# Mutational analysis of a minibinder against nucleoside-diphosphate kinase

The target was nucleoside-diphosphate kinase from Bacillota.

Target sequence: MSSKTFIILKPDALERGLVDQITGRFLKAGFKIEHIHYRVVDYRLIKEHYKEVILREGEGFKDWLKIAFVGKPTIPMILGHDSDDGITIARELIGHYRPDRAKPGTIRHDYGIPVLDQNMPSMNLIHASDSQDAYNKEKNLWFKATLY

Starting binder sequence: MRGAVLLMILEKGPFLAFIYQLPNGRYRIQIIDAKNPEAVREFEEPYDEEIIERILSRYGLSLSDHRVYRYLR

This is the structural model for those sequences.
């Protein structure tokens, strides 16, 4: 009947002062904040979060993670929704991972900065879990590490 | 986190404040500068809007400018 999802506001969202605006989009879409933390990222955390991407993309992506995330602030959240479809709704709300390909009305289109160097990974404001299995793994990783 | 209730997230530029009500009736104000994220400052004060506003104003923040978030379980 209800569902949950996991999101992370990434360092660029915090640095640009977009926390309130992005959070407001989720609230307007019917989400409720169930858990929220402030987390400065260490390398162990972000390496585990992206381990499958690292395996596919290799050492260049790993080096980028160190520069883009380590020592930088994030806000992980667990969000509730009254539908059974919260994971899908959140993913649709944030849009395509490339802001220049995101549909108008999505967070990444409306607030995202297009990447000038198409060969570089870009930070794109938000992570959202893409499945129930991802939700379970990611909430445990990010909230287990931040409970203390 | 246990027993603390998030009341507000306030934001202006790179500054964030998380304001919690604690079980002992006092308030925790956590000030975060996204451009200097390891320099988190925390305050614990009695419920007194004047004291809280004075702390917030150092960072350009105010109780009057922001919506209230309620942490639901």
């Amino acid at each position: 009947m209800s569902s949950k999802t996991f999101i992370i506001l990434k360092p660029d969202a915090l640095e640009r002062g977009l926390v309130d605006q992005i959070t407001g989009r989720f609230l307007k879409a019917g989400f409720k904040i169930e858990h929220i933390h402030y987390r400065v990222v260490d390398y162990r955390l972000i390496k585990e979060h992206y381990k499958e991407v690292i395996l596919r993309e290799g050492e260049g992506f790993k080096d980028w993670l160190k520069i883009a995330f380590v020592g930088k602030p994030t806000i992980p959240m667990i969000l509730g929704h009254d539908s059974d479809d919260g994971i899908t709704i959140a993913r649709e709300l944030i849009g395509h991972y490339r802001p220049d390909r995101a549909k108008p009305g999505t967070i990444r289109h409306d607030y995202g900065i297009p990447v000038l160097d198409q060969n570089m990974p870009s930070m794109n404001l938000i992570h959202a879990s893409d499945s129930q299995d991802a939700y379970n793994k990611e909430k445990n990783l990010w909230f287990k590490a931040t409970l203390y | 986190m246990r027993g603390a209730v998030l009341l507000m997230i306030l934001e202006k530029g790179p500054f964030l404040a998380f304001i919690y009500q604690l079980p002992n009736g006092r308030y925790r104000i956590q000030i975060i500068d996204a451009k200097n994220p390891e320099a988190v400052r925390e305050f614990e004060e009695p419920y007194d809007e004047e004291i809280i506003e004075r702390i917030l104003s150092r960072y350009g923040l105010s109780l009057s400018d922001h919506r209230v978030y309620r942490y639901l379980r």

All structures and binding outcomes were computed, not measured.

## Mutant 1

The starting binder, the first reference, received Glu11→Asp + Phe18→Trp + Glu38→Pro. Glu11 had hydrogen-bonded to the backbone of target Leu18, Val19 and Asp20, Phe18 lay against target Tyr38 and Ile75, and Glu38 grazed target Val40. Predicted affinity was lower, and no reliable pose emerged. The bulky tryptophan may have crowded the interface, but its effect was not isolated.

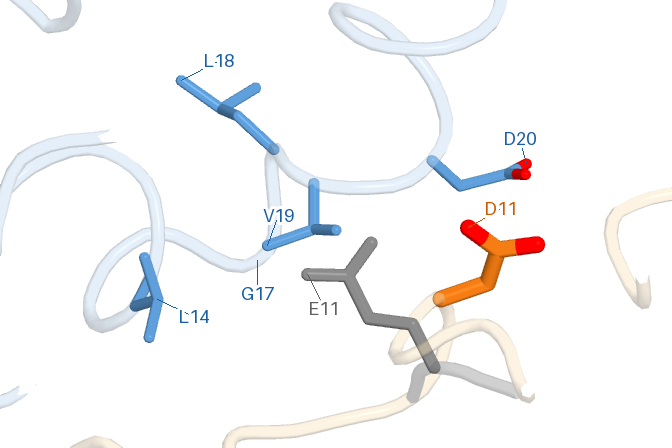
Glu11→Asp, overlaid on the reference pose near target Leu18, Val19 and Asp20, with the old side chain gray, the new orange and the target blue. Each close-up shows one of several predicted models, with close polar atoms joined by dashes; some don't hold up in repeat predictions, and the text doesn't count them.

## Mutant 2

Ile32→Val shortened a third-strand residue resting on target Tyr38. Predicted affinity was essentially unchanged, and the reference stayed. Valine kept the contact, suggesting that the extra carbon contributed little.

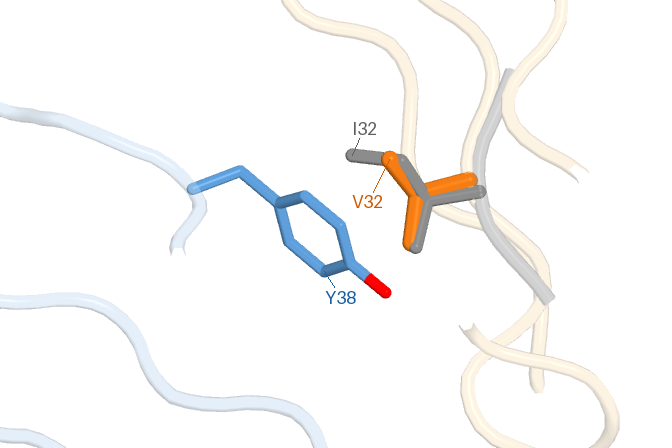
Ile32→Val beside target Tyr38.

## Mutant 3

Glu11→Gln + Ala34→Gln + Ser64→Asp + Leu72→Ser altered the backbone-binding glutamate, a loop alanine against target Leu14 and Glu15, and two residues with little or no contact. The modelled interface deteriorated. The binder could not be placed confidently, possibly because position 11 lost its charge or position 34 became polar.

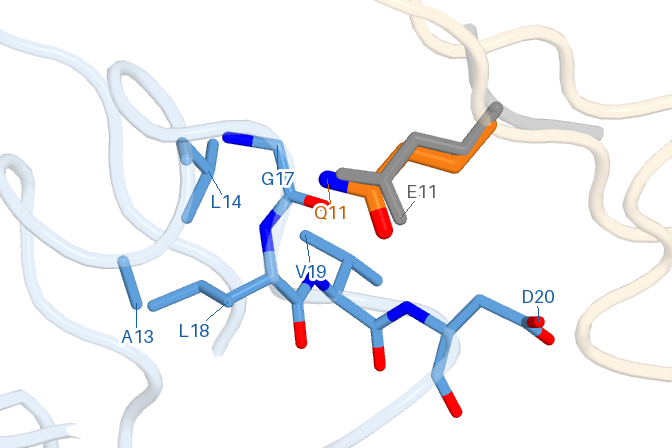
Glu11→Gln, overlaid on the reference pose near target Gly17 through Asp20.

## Mutant 4

Phe18→Leu + Val68→Thr replaced the second-strand ring against target Tyr38 and Ile75, and a second-helix valine without steady contact. The mutant was predicted to bind far better and became the reference. Thr68 hydrogen-bonded to the backbone of target Asp20, while binder Leu18 only brushed target Ile36. Binder Ile9 gained contact with target Asp20 and Thr23. The new bond, the smaller strand residue or both may have improved seating.

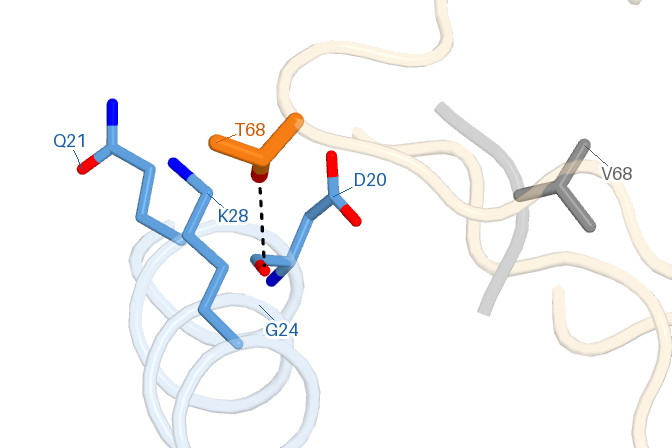
Val68→Thr near target Asp20, Gln21 and Gly24, with the previous binder overlaid on the new pose.

## Mutant 5

Ile9→Val + Glu11→Asp shortened two first-strand residues, one against target Asp20 and Thr23, the other bonded to the target backbone. Predicted affinity was far lower, with no dependable pose. Shortening both together may have loosened the strand's hold.

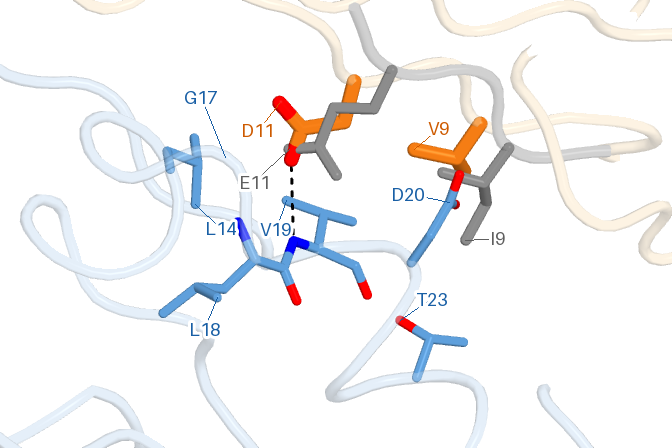
Ile9→Val + Glu11→Asp near target Val19, Asp20 and Thr23.

## Mutant 6

Tyr20→Phe + Ala34→Ile + Arg67→Ile changed residues touching, respectively, target Ile36, target Leu14 and Glu15, and, faintly, target Asp20. The modelled interface improved, and all three were carried forward. Phe20 and Ile34 kept those partners, while the Ile67 backbone hydrogen-bonded to target Asp20. That bond or fuller nonpolar packing by Ile34 may have helped.

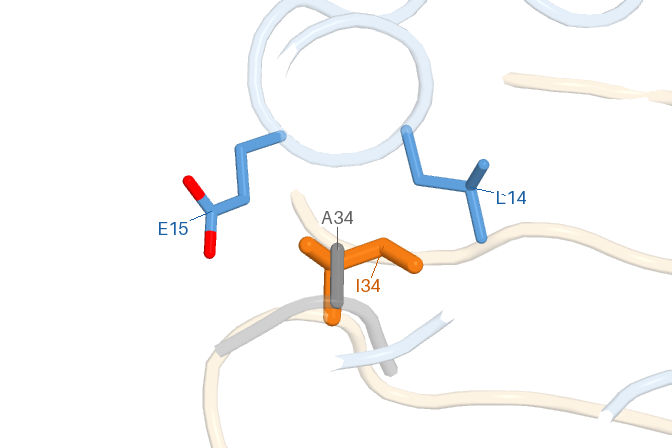
Ala34→Ile beside target Leu14 and Glu15.

## Mutant 7

Glu11→Trp + Ile32→Trp + Pro37→Phe replaced the backbone-binding glutamate and two partners of target Tyr38; Pro37 also touched target Pro73. The mutant was far inferior by the score and had no credible pose. Tryptophan probably could not replace the carboxylate's hydrogen bonds, and three large rings may have been difficult to accommodate.

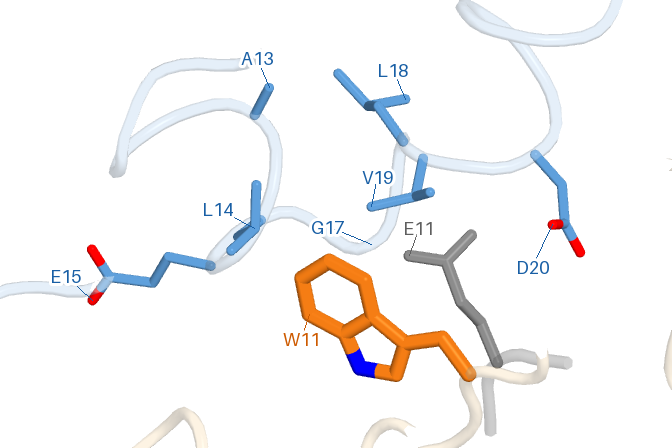
Glu11→Trp near target Leu14 and Gly17 through Asp20.

## Mutant 8

Ile9→Val alone trimmed a side chain lying against target Val19, Asp20 and Thr23. The mutant was predicted to bind worse. Valine no longer reached target Thr23, suggesting that isoleucine's length mattered here.

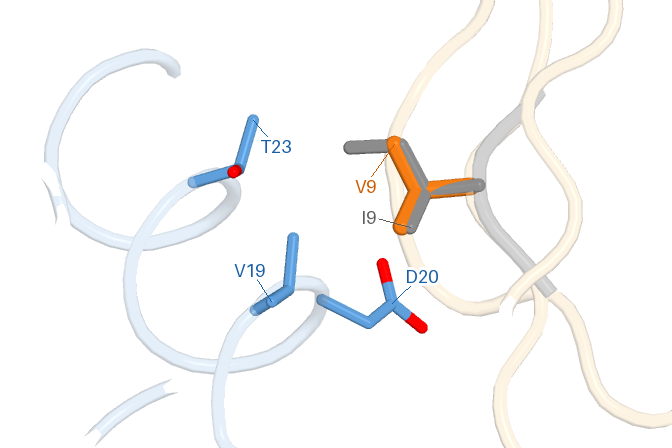
Ile9→Val beside target Val19, Asp20 and Thr23.

## Mutant 9

Glu38→Arg + His66→Ser changed two loop residues, one resting on target Val40, the other skimming target Asp20. Predicted affinity was higher, making this the reference. Both contacts persisted, while binder Ile67 now packed against target Asp20, and Thr68 against target Thr23 and Leu27. The smaller serine may have let the adjoining helix settle closer, although arginine could also have contributed.

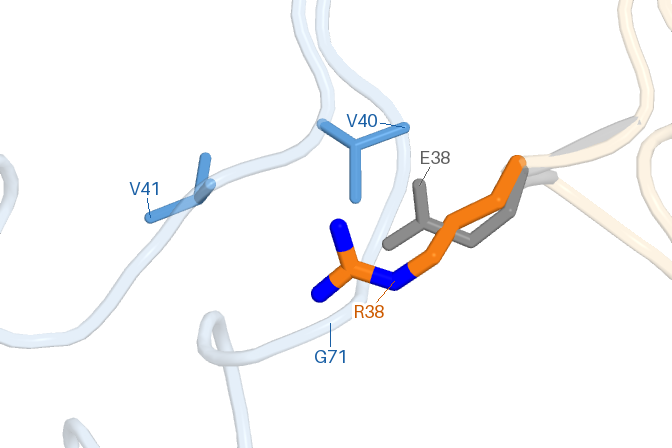
Glu38→Arg near target Val40, Val41 and Gly71.

## Mutant 10

Ile34→Phe + Arg38→Ile altered one loop residue against target Leu14, Glu15 and Pro73 and another against target Val40. The modelled interface deteriorated sharply. Both replacements retained those partners, so the contacts did not explain the loss.

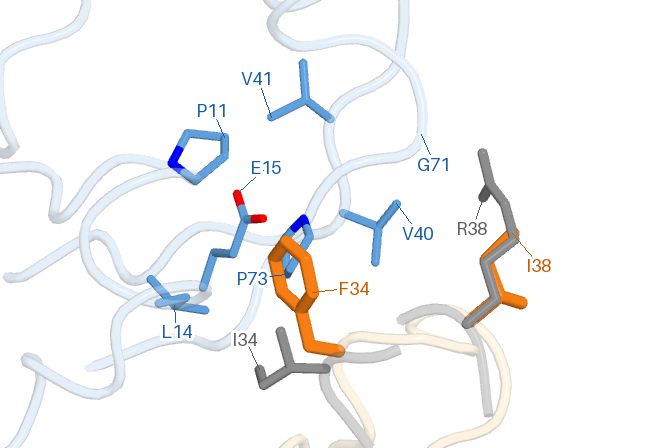
Ile34→Phe + Arg38→Ile near target Leu14, Glu15, Val40 and Pro73.

## Mutant 11

Leu6→Glu + Leu16→Phe + Ile34→Lys + Thr68→Ile replaced residues whose partners included target Ile36, Val19, Leu14 and Asp20, respectively. Predicted affinity was much lower. The pose shifted, Glu6 and Ile68 made no steady contact, and Lys34 scarcely reached the target. Charges at nonpolar sites and loss of the threonine hydroxyl were plausible causes.

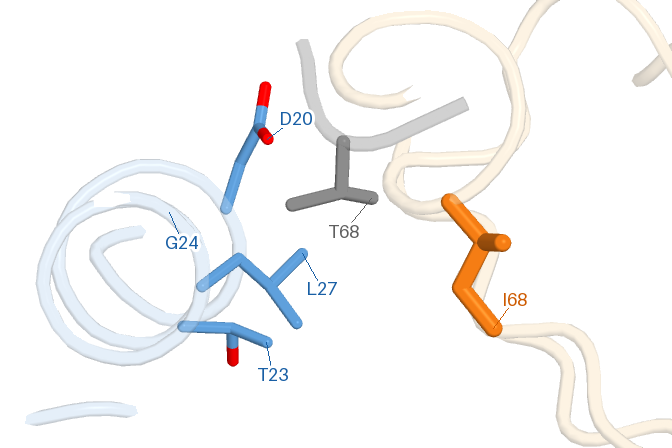
Thr68→Ile near target Asp20, Thr23 and Leu27.

## Mutant 12

Glu11→Gln + Ile34→Glu neutralized the backbone-binding carboxylate and charged the residue against target Leu14, Glu15 and Pro73. This mutant was predicted to bind far worse. Gln11 bonded to the backbone of target Leu14 instead of Asp20, and Glu34 retained only target Leu14. Repulsion from target Glu15 may have contributed, as may an amide's poorer ability to accept backbone hydrogen bonds.

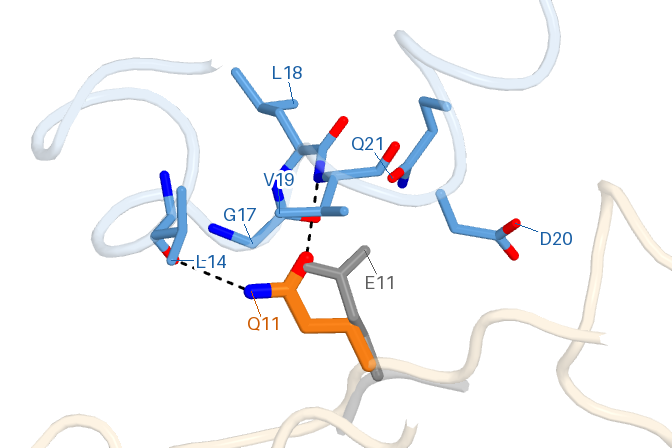
Glu11→Gln near target Leu14, Leu18, Val19 and Asp20.

## Mutant 13

Ile32→Leu + Asp65→Tyr changed a partner of target Tyr38 and a loop residue grazing target Asp20. The result was inferior by the score. Leu32 still met target Tyr38 and Tyr65 had no stable contact, small differences that left the cause unclear.

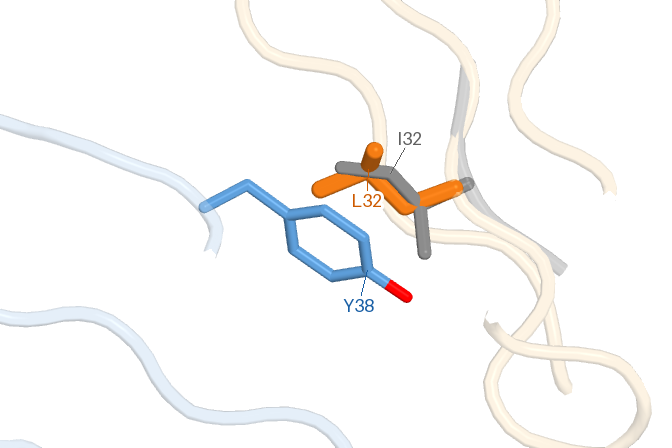
Ile32→Leu beside target Tyr38.

## Mutant 14

Leu6→Phe + Ile32→Ser + Pro37→Glu replaced residues packed against target Ile36, Tyr38 and Pro73, respectively. The modelled interface deteriorated greatly, leaving no reliable pose. The two polar replacements may have removed nonpolar packing, and losing proline may have loosened the loop.

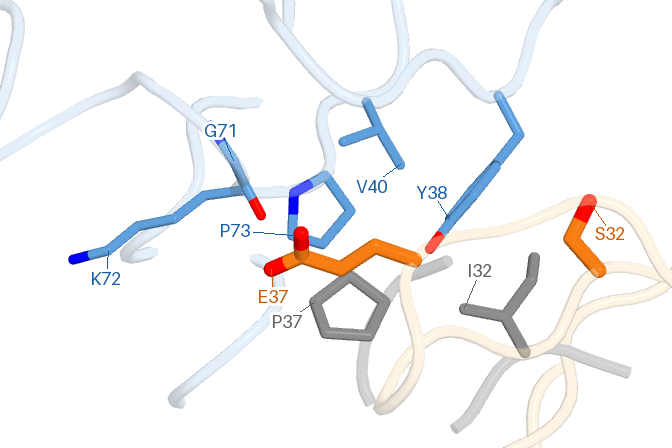
Ile32→Ser + Pro37→Glu near target Tyr38, Val40 and Pro73.

## Mutant 15

Glu11→Asp alone shortened the side chain bonded to the backbone of target Leu18, Val19 and Asp20. The mutant was comparable by the score and was not retained. Aspartate kept the same bonds, suggesting that either carboxylate could serve in this background.

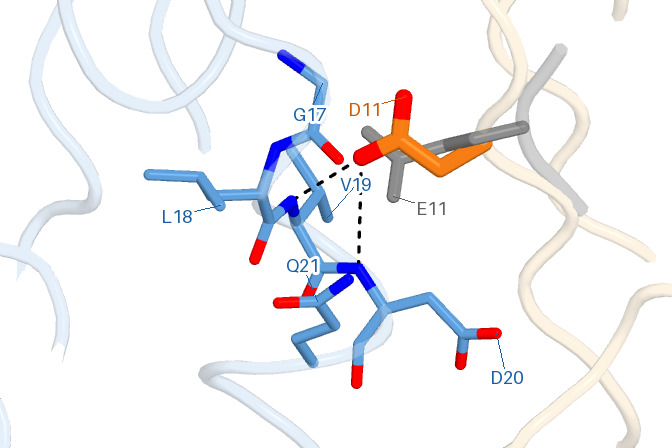
Glu11→Asp beside target Leu18, Val19 and Asp20.

## Mutant 16

Glu11→Asp + Ile32→Tyr + Asp33→Asn + Lys35→Arg changed the backbone-binding glutamate, a partner of target Tyr38 and two residues without steady contact. The mutant was superior by the score and became the reference. Asp11 preserved the hydrogen bonds, Tyr32 lay against target Tyr38, and Asn33 and Arg35 brushed target Tyr38 and Glu15, respectively. Binder Leu16 gained target Tyr38 and Ile75. Aromatic packing or reduced negative charge near target Glu15 may have helped, since aspartate alone had made little difference.

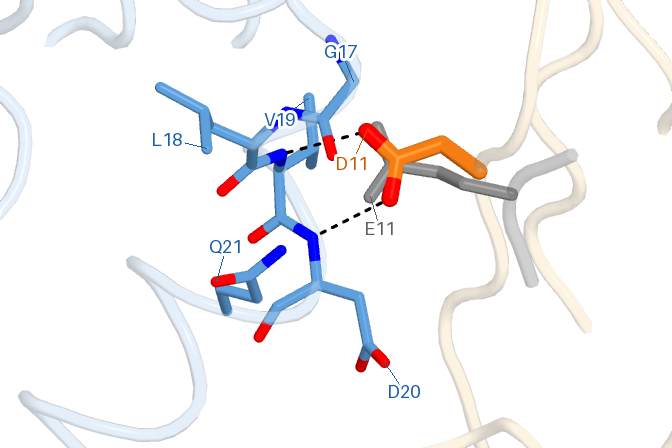
Glu11→Asp near target Gly17 through Gln21.

## Mutant 17

Met8→Ala truncated a first-strand residue with no steady target contact. Predicted affinity was higher, and the mutation was kept. Alanine made no steady contact either, so the benefit was presumably indirect, perhaps through the binder's own fold.

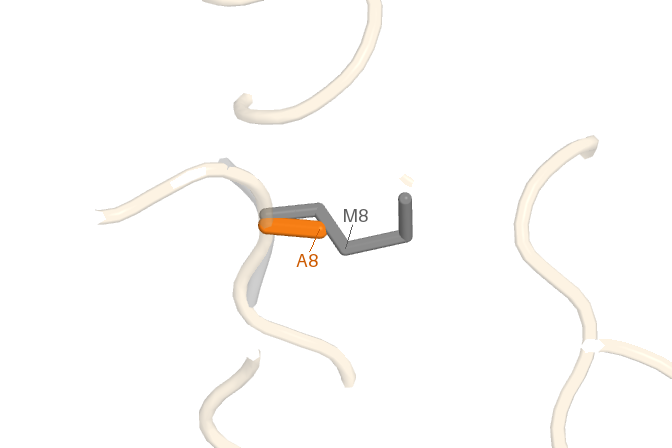
Met8→Ala, with no target residue close enough to be drawn.

## Mutant 18

Leu16→Ile + Thr68→Ala + Tyr71→Arg + Leu72→Phe changed a strand residue against target Val19, Tyr38 and Ile75, and three helix residues on target Leu27. Thr68 also bonded to target Asp20, and Tyr71 touched target Lys28. The mutant was predicted to bind worse. Ala68 lost the hydrogen bonds, Arg71 lost target Lys28, and Ile16 exchanged target Val19 and Tyr38 for Leu14. Weaker anchoring of the helix was one likely contributor.

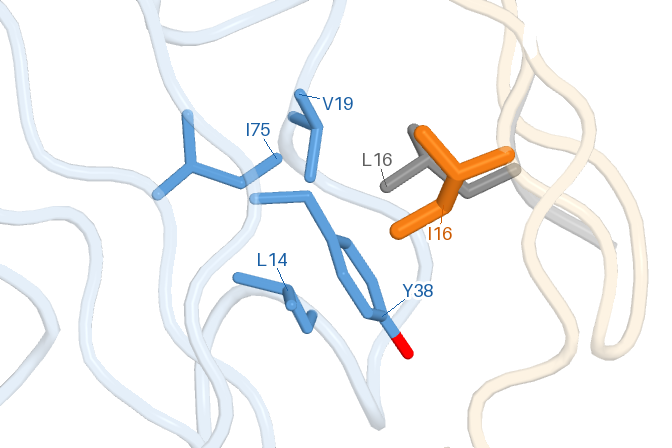
Leu16→Ile near target Leu14, Val19, Tyr38 and Ile75.

## Mutant 19

Ile9→Tyr + Leu18→Met + Arg38→His changed a residue against target Val19, Asp20 and Thr23, one skimming target Ile36 and Tyr38, and one on target Val40. The modelled interface deteriorated. Nevertheless, Tyr9 additionally reached target Ile36, Ile75 and Met77, Met18 packed against target Ile36, Tyr38 and Ile75, and His38 kept its partner. Binder Leu16 lost target Ile75, so the larger residues may have competed for space.

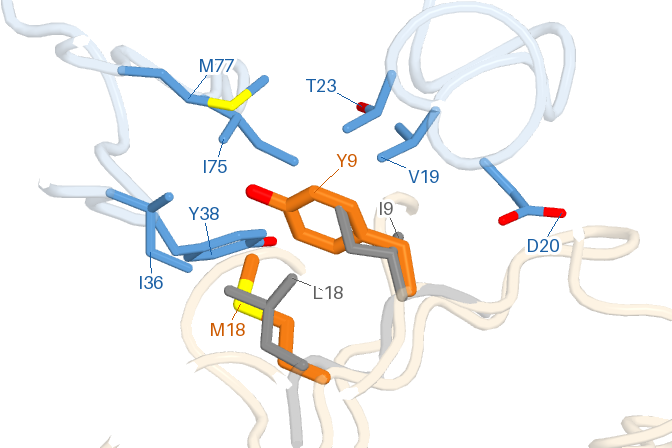
Ile9→Tyr + Leu18→Met near target Ile36, Tyr38, Ile75 and Met77.

## Final design and target preferences

Mutant 17 was the best design. It combined the mutations of mutants 4, 6, 9, 16 and 17, had a confidently modelled interface and was predicted to bind far better than the starting binder.

Final sequence: MRGAVLLAILDKGPFLALIFQLPNGRYRIQIYNIRNPRAVREFEEPYDEEIIERILSRYGLSLSDSITYRYLR

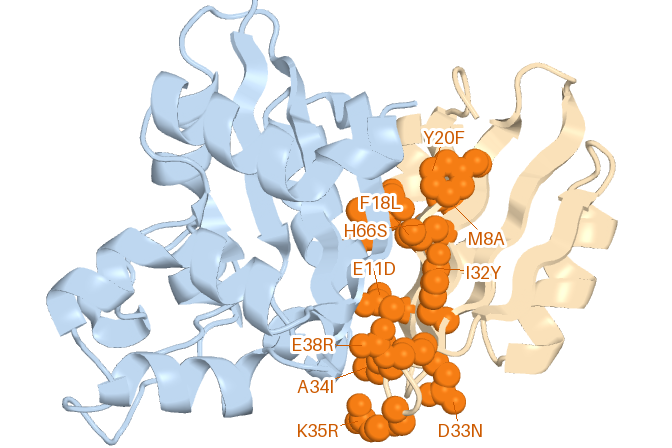
The final complex, with the target pale blue, the binder pale orange and side chains differing from the start as orange spheres.

The predictions favored two polar anchors around target Asp20: aspartate or glutamate at binder position 11, bonding to the backbone of target Leu18 through Asp20, and Thr68, supported by hydrogen bonds from Ser66 and the Ile67 backbone.

Around these, they favored mostly medium-sized nonpolar side chains: Ile9 reaching target Thr23, Leu16 on target Val19 and Ile75, Ile34 on target Leu14, and Pro37 on target Pro73. Binder Leu6 and Phe20 covered target Ile36, Tyr32 met target Tyr38, Arg38 rested on target Val40, and Tyr71 and Leu72 covered target Leu27.

The predictions disfavored shortening binder Ile9, removing either polar anchor, charging positions 6 or 34, and adding bulk at positions 9, 18 or 34, even where contacts multiplied. Apart from Ile9→Val, these warnings came from combined mutations, so individual contributions remained uncertain.